# Substitutions in a minibinder against a Ktedonobacter response regulator receiver protein

Target, a response regulator receiver protein from Ktedonobacter: MPKRVLVVEDEADIQTAVRTLLENSDYEVTSAENGLVALELLEQGLQPDILLLDLMTPSMSGYSLLYELHRRGISNTFSTIVMSGDVLTKQQIDLFGIKGFISKPFDIDELQAMIASV

Starting minibinder: PSLEERKEKMKKIIKELKKRYEEAKKEKDEDEMYDILDELFAPADNLGLFNKDVLDFIVEVLMEVKKLQ

Here is the predicted structure of the unmutated complex.
């Protein structure tokens, strides 16, 4: 079965680039423009293997999504990779259960390698 | 609102929540700590502000919750 990736990103150009990269690598991709849409998809039964998450999105940030997943006890049901322009401390990474981190703007090869490694 | 106005508003919210947090920490009240986090995340989202003050406080409360588990 191909791995399923939920991509949380509000910037349409980044969303399209990530989708194209991953679908060409035989991942199944579902997109959400923010944490609220992502949470609704998960509540509706989406079961991703990987969450690829931009921390700063409108309406419900990736920070708030991570917190809500923690509250629900489902943080460990998928591997979370964060895309961010900010630097995260090791304490933040450990506390939120983040498995990988990609700086924005990202290198396509770095993103592909990170997703394959989780 | 400007960045400085949003920062000042967030500082006031954190100040009030820290008062509740000190009591929750003393009482080992995990449920209240989660209520405090909920009341922190919502305005942080609304103001678009996850700066050092906000993140440091989130980390503090979450670490304390983890100790009780």

All structures and binding outcomes described here were predicted by computation, and none was measured.

## L55Y

Binder residue L55, in helix 3, rested against the target's Y63. The L55Y variant scored below the starting design, and its position on the target became uncertain. Tyrosine is larger and more polar than leucine, and may have fitted poorly beside the target's ring.

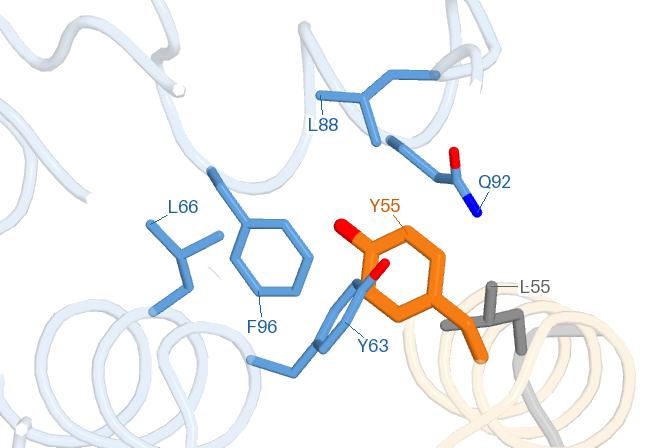
L55Y near target residues Y63, L66, L88, Q92 and F96, with the old side chain gray, the new one orange and the target's residues blue. Only one of the repeated predictions is pictured each time, with dashes for its possible hydrogen bonds; some don't hold up in repeat predictions, and the text doesn't count them.

## D38G

In binder helix 2, D38 hydrogen-bonded to the target's Y67 and formed a salt bridge with its R71. D38G was predicted to destabilize the complex severely, leaving no reliable binding arrangement. Glycine can make neither side-chain interaction, and its flexibility may also have loosened the helix.

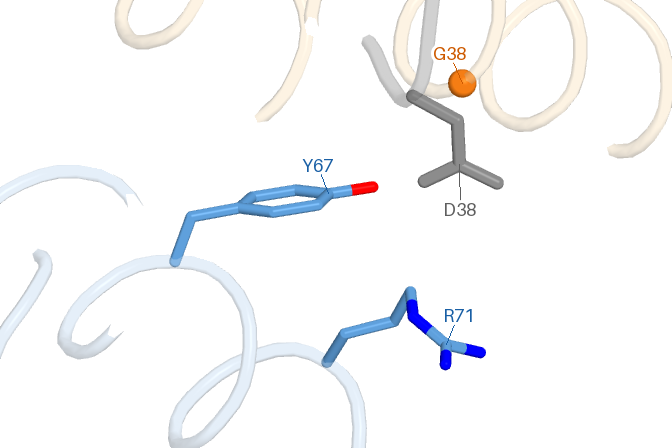
D38G with target residues Y67 and R71.

## G48K/L62M

The binder's loop residue G48 grazed target M56, while L62 in helix 3 lay against target L95. Together, G48K/L62M had a strongly negative predicted effect, and the binder could not be placed with certainty. Lysine might have crowded the loop or disfavored a backbone shape available to glycine, but this variant alone could not separate the substitutions.

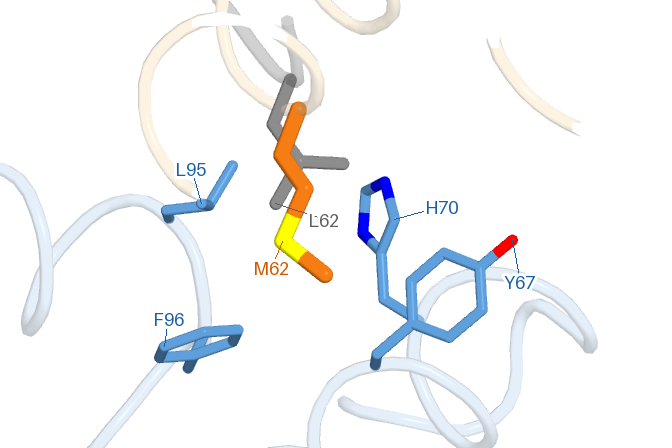
L62M with target residues Y67, H70, L95 and F96.

## D38S/L62V

D38S/L62V altered both the binder's polar link to target Y67 and R71 and its nonpolar contact with target L95. The modelled interaction got much weaker, with no dependable structure for the complex. Serine cannot form a salt bridge and valine has less reach than leucine, so either could have contributed.

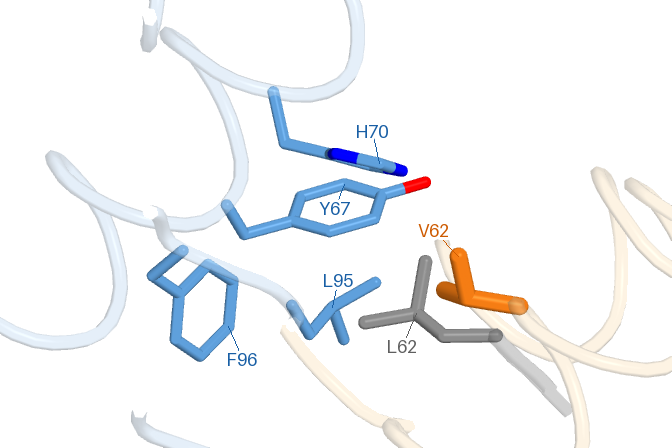
L62V with target residues Y67, H70, L95 and F96.

## D45A

D45, in binder helix 2, hydrogen-bonded to the backbone of target S61 and the side chains of S61 and S64. D45A scored far below the starting design and gave no trustworthy orientation. A methyl group cannot accept hydrogen bonds, so the substitution probably removed a polar anchor.

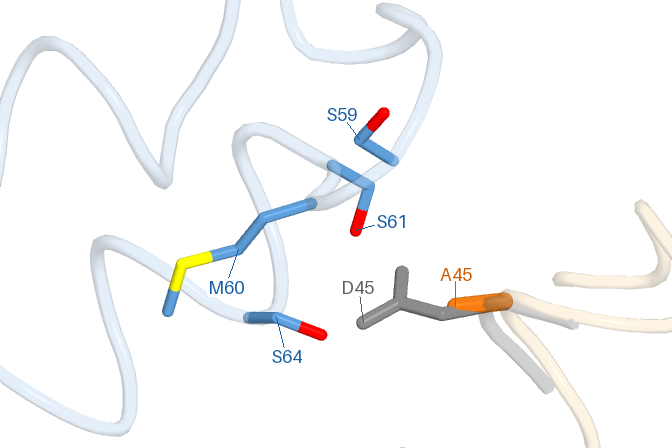
D45A, laid onto the earlier design's pose, with target residues S59, M60, S61 and S64.

## F41P

The ring of F41, in binder helix 2, nestled against target Y63, S64 and Y67. F41P was predicted to be damaging. Proline kept no consistent contact, and the binder shifted: its F50 reached target S64 and Y67, its K52 met Y63, and its Y34 lost contacts with Y67, H70 and R71. Both the missing ring and proline's tendency to distort helices were plausible causes.

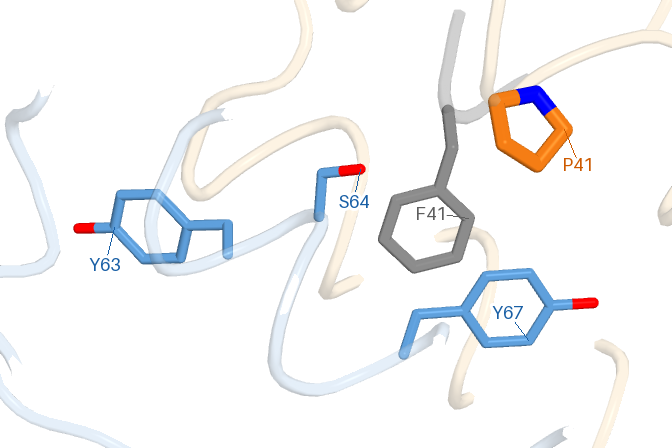
F41P with target residues Y63, S64 and Y67.

## F41I/L55P

F41I/L55P replaced two binder residues that shared target Y63, with F41 also covering S64 and Y67. The predicted effect was negative. I41 retained S64 and Y67 but not Y63, and P55 only brushed Y63 and Q92. Binder L62 gained contact with target H70, while binder Y34 lost its hydrogen bond to that residue. Poorer coverage of Y63 was a likely reason, though proline may also have strained helix 3.

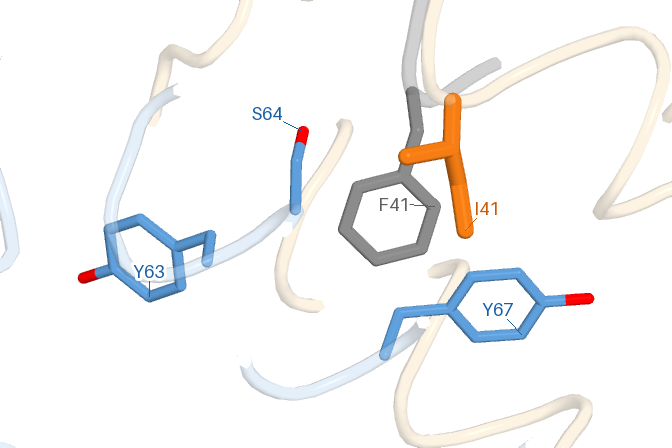
F41I with target residues Y63, S64 and Y67.

## I58K

I58, in binder helix 3, made only glancing contact with target F96. With I58K, the modelled interaction got much weaker and the binding arrangement was unresolved. So slight a contact did not explain the result; a charge here may have disturbed the binder's own packing. The starting design remained the best so far.

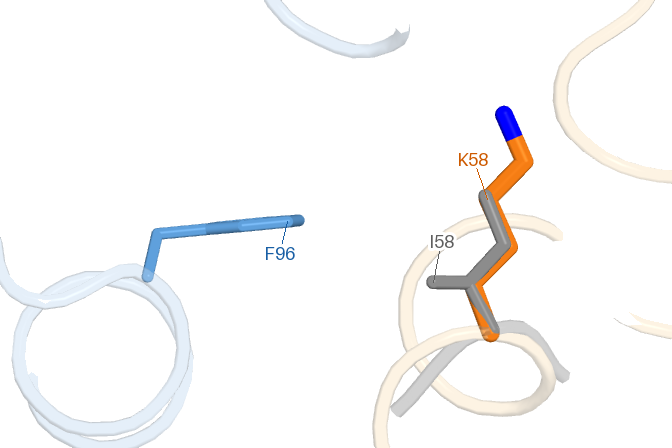
I58K, laid onto the earlier design's pose, with target residue F96.

## D29S

The binder's loop residue D29 had no lasting contact with the target. D29S was predicted to be advantageous and was carried forward as the best design so far. Serine did not engage the target either, so contacts offered no explanation, although removing a charge from this acidic stretch might have suited the binder's fold.

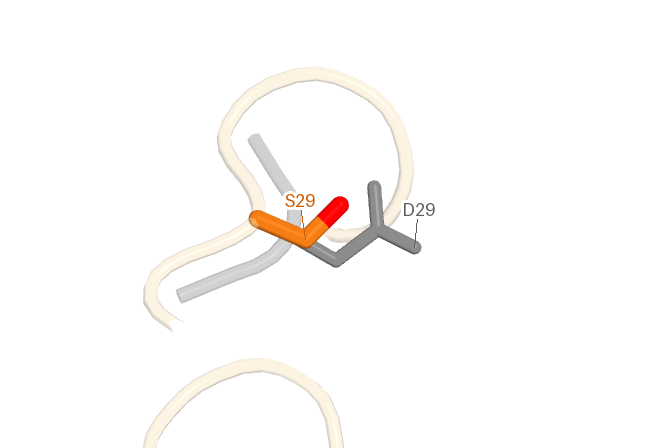
D29S, with no target residue close enough to be drawn.

## E8K/L62M

E8, in binder helix 1, lay outside the interface, while binder L62 now touched target H70 as well as L95. E8K/L62M scored about level with the best design so far and was not kept. K8 stayed clear of the target, and M62 added contacts with target Y67 and F96, but binder Y34 lost its hydrogen bonds to Y67 and H70. These changes may have offset each other.

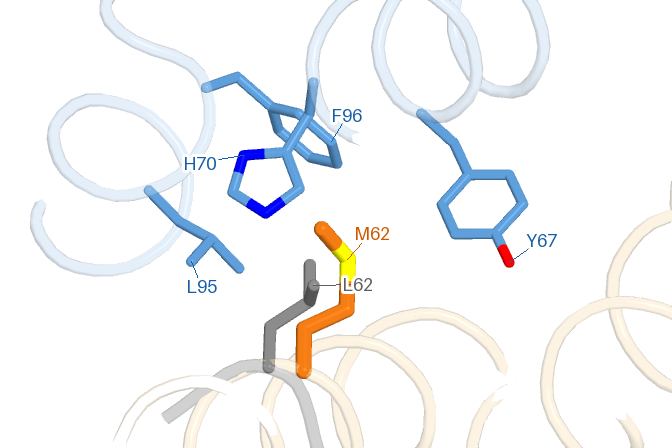
L62M with target residues Y67, H70, L95 and F96.

## K28G/L62M

K28G/L62M changed a binder loop residue with no regular target contact, along with the leucine beside target H70 and L95. The pair was predicted to be tolerated, without a gain, and was set aside. G28 remained off the interface, M62 additionally reached target F96, and binder Y34 again lost its bond to H70. Methionine's repeated acceptability pointed toward G48K as the earlier problem, although that variant had lacked D29S.

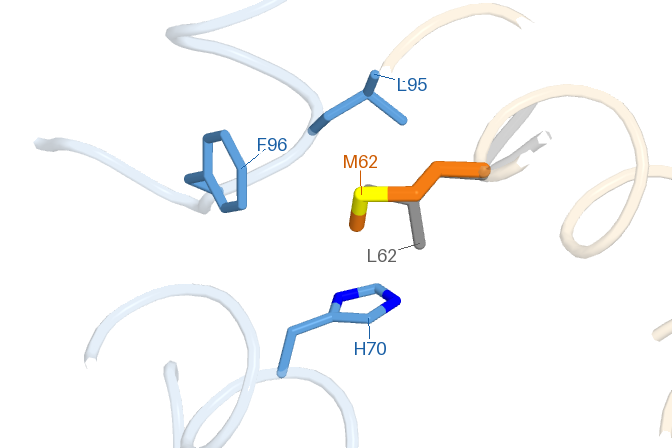
L62M with target residues H70, L95 and F96.

## F41W/I58L

Binder F41 covered target Y63, S64 and Y67, and binder I58 skimmed target F96. F41W/I58L scored far below the best design so far, without a convincing model of the complex. Both replacements were hydrophobic, so shape probably mattered: tryptophan may have been too bulky, or leucine's different branching may have upset the packing.

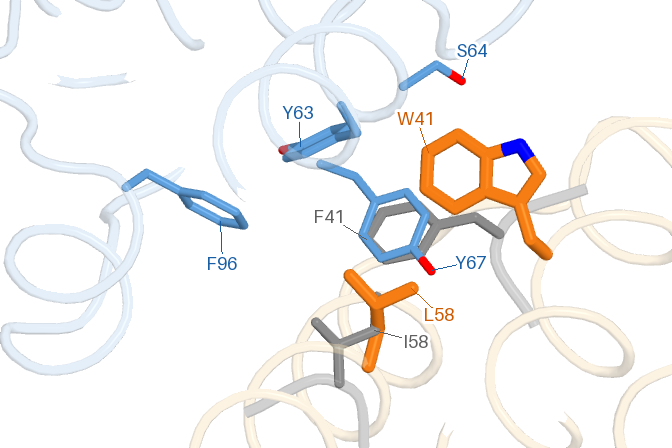
F41W/I58L with target residues Y63, S64, Y67 and F96.

## D45S/M63A

D45S/M63A shortened the binder aspartate bonded to target S61 and S64, and the helix 3 methionine resting on target L95. The substitutions were predicted to be highly damaging, and the binder's placement became doubtful. Serine probably could not reproduce the carboxylate's bonds, while alanine offered less nonpolar surface. Their separate costs were unknown.

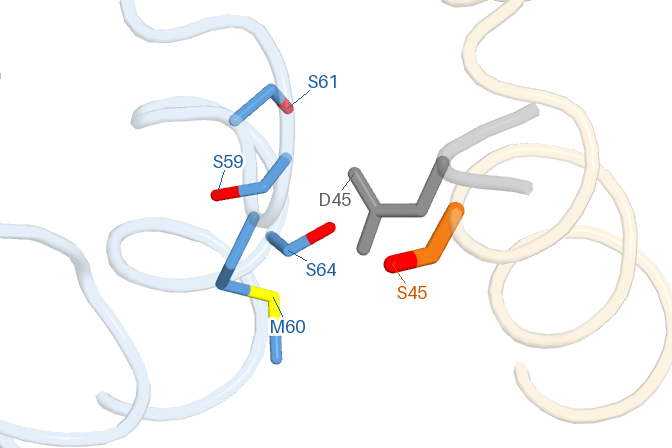
D45S with target residues S59, M60, S61 and S64.

## L37V

L37, in binder helix 2, leaned on target Y67. L37V had a large negative predicted effect. Valine still touched Y67, but binder D45 lost its hydrogen bonds to target S61, and binder Y34 its bond to H70. New contacts, from binder D45 and F50 to target M60 and from binder L62 to Y67, did not compensate. The shorter, β-branched side chain may have reseated the helix enough to misalign its polar groups.

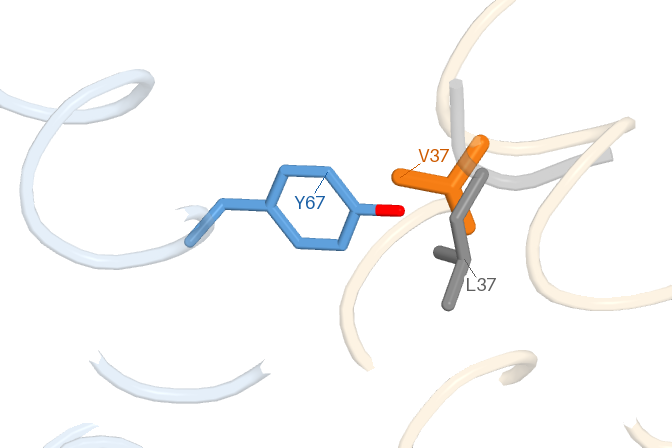
L37V with target residue Y67.

## D38L/F41L

In the binder, D38 bonded to target Y67 and R71, and F41 lay across target Y63, S64 and Y67. D38L/F41L was predicted to destabilize the complex greatly, and no credible arrangement emerged. Leucine supplies neither a charge nor a flat ring. Neither substitution was isolated, but every variant lacking D38 had fared poorly, consistent with a need for its carboxylate.

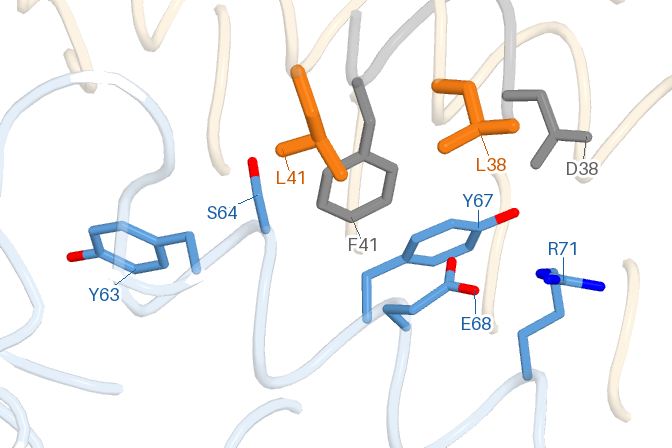
D38L/F41L with target residues Y63, S64, Y67, E68 and R71.

## D45N

D45N put an amide in place of the binder carboxylate that hydrogen-bonded to target S61 and S64. The variant scored far below the best design so far and could not be positioned reliably. Asparagine is close to aspartate in size, but is neutral and trades an acceptor oxygen for a donor group. Together with the alanine and serine variants, this suggested that the site needed a charged acceptor.

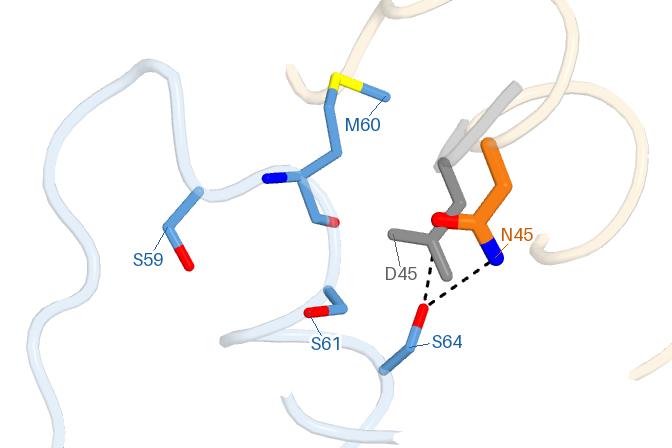
D45N with target residues S59, M60, S61 and S64.

## I36V/N51G

Neither I36, in binder helix 2, nor the binder's loop residue N51 made persistent contact with the target. I36V/N51G was predicted to stabilize the complex and was kept. V36 and G51 also stayed off the target, so direct contacts did not account for the gain. Altered internal packing or a more relaxed loop was possible, but neither substitution could be credited alone.

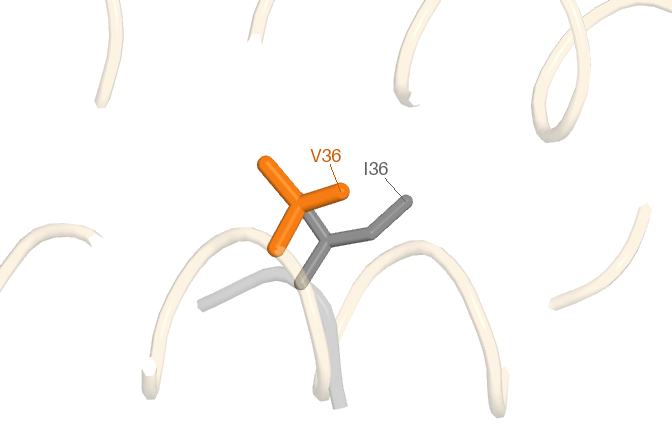
I36V, with no target residue close enough to be drawn.

## The final design

The best design overall carried D29S/I36V/N51G: PSLEERKEKMKKIIKELKKRYEEAKKEKSEDEMYDVLDELFAPADNLGLFGKDVLDFIVEVLMEVKKLQ

It scored far above the starting design and had a confidently predicted interface, although none of its substituted residues consistently touched the target.

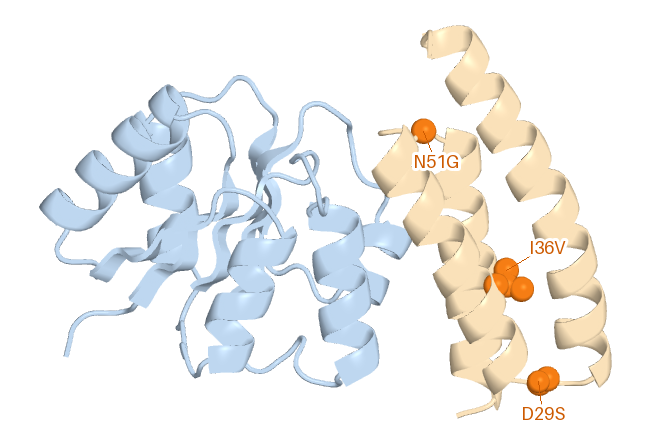
The final complex, with the target pale blue, the binder pale orange and the side chains that differ from the start as orange spheres.

## What this target wants from a binder

The predictions favored a binder whose helix 2 combined aromatic packing with acidic anchors. Binder D38 paired with target Y67 and R71, and binder D45 with target S61 and S64, where even asparagine was a poor replacement. Between them, phenylalanine at binder position 41 covered Y63, S64 and Y67. Leucine was preferred to valine at position 37, and binder Y34 lay against target Y67, H70 and R71.

Nonpolar binder residues completed the modelled interface. F50 met target M56, S61 and Y63, L55 met Y63, V59 met Q91 and L95, and L62 and M63 both rested on L95. Methionine appeared acceptable at position 62, though its extra contacts came with no predicted gain.

The predictions argued against removing either carboxylate, putting proline in the contacting helices, enlarging L55 to tyrosine or replacing I58 with lysine. They favored preserving the contacting side chains and making modest substitutions outside the interface.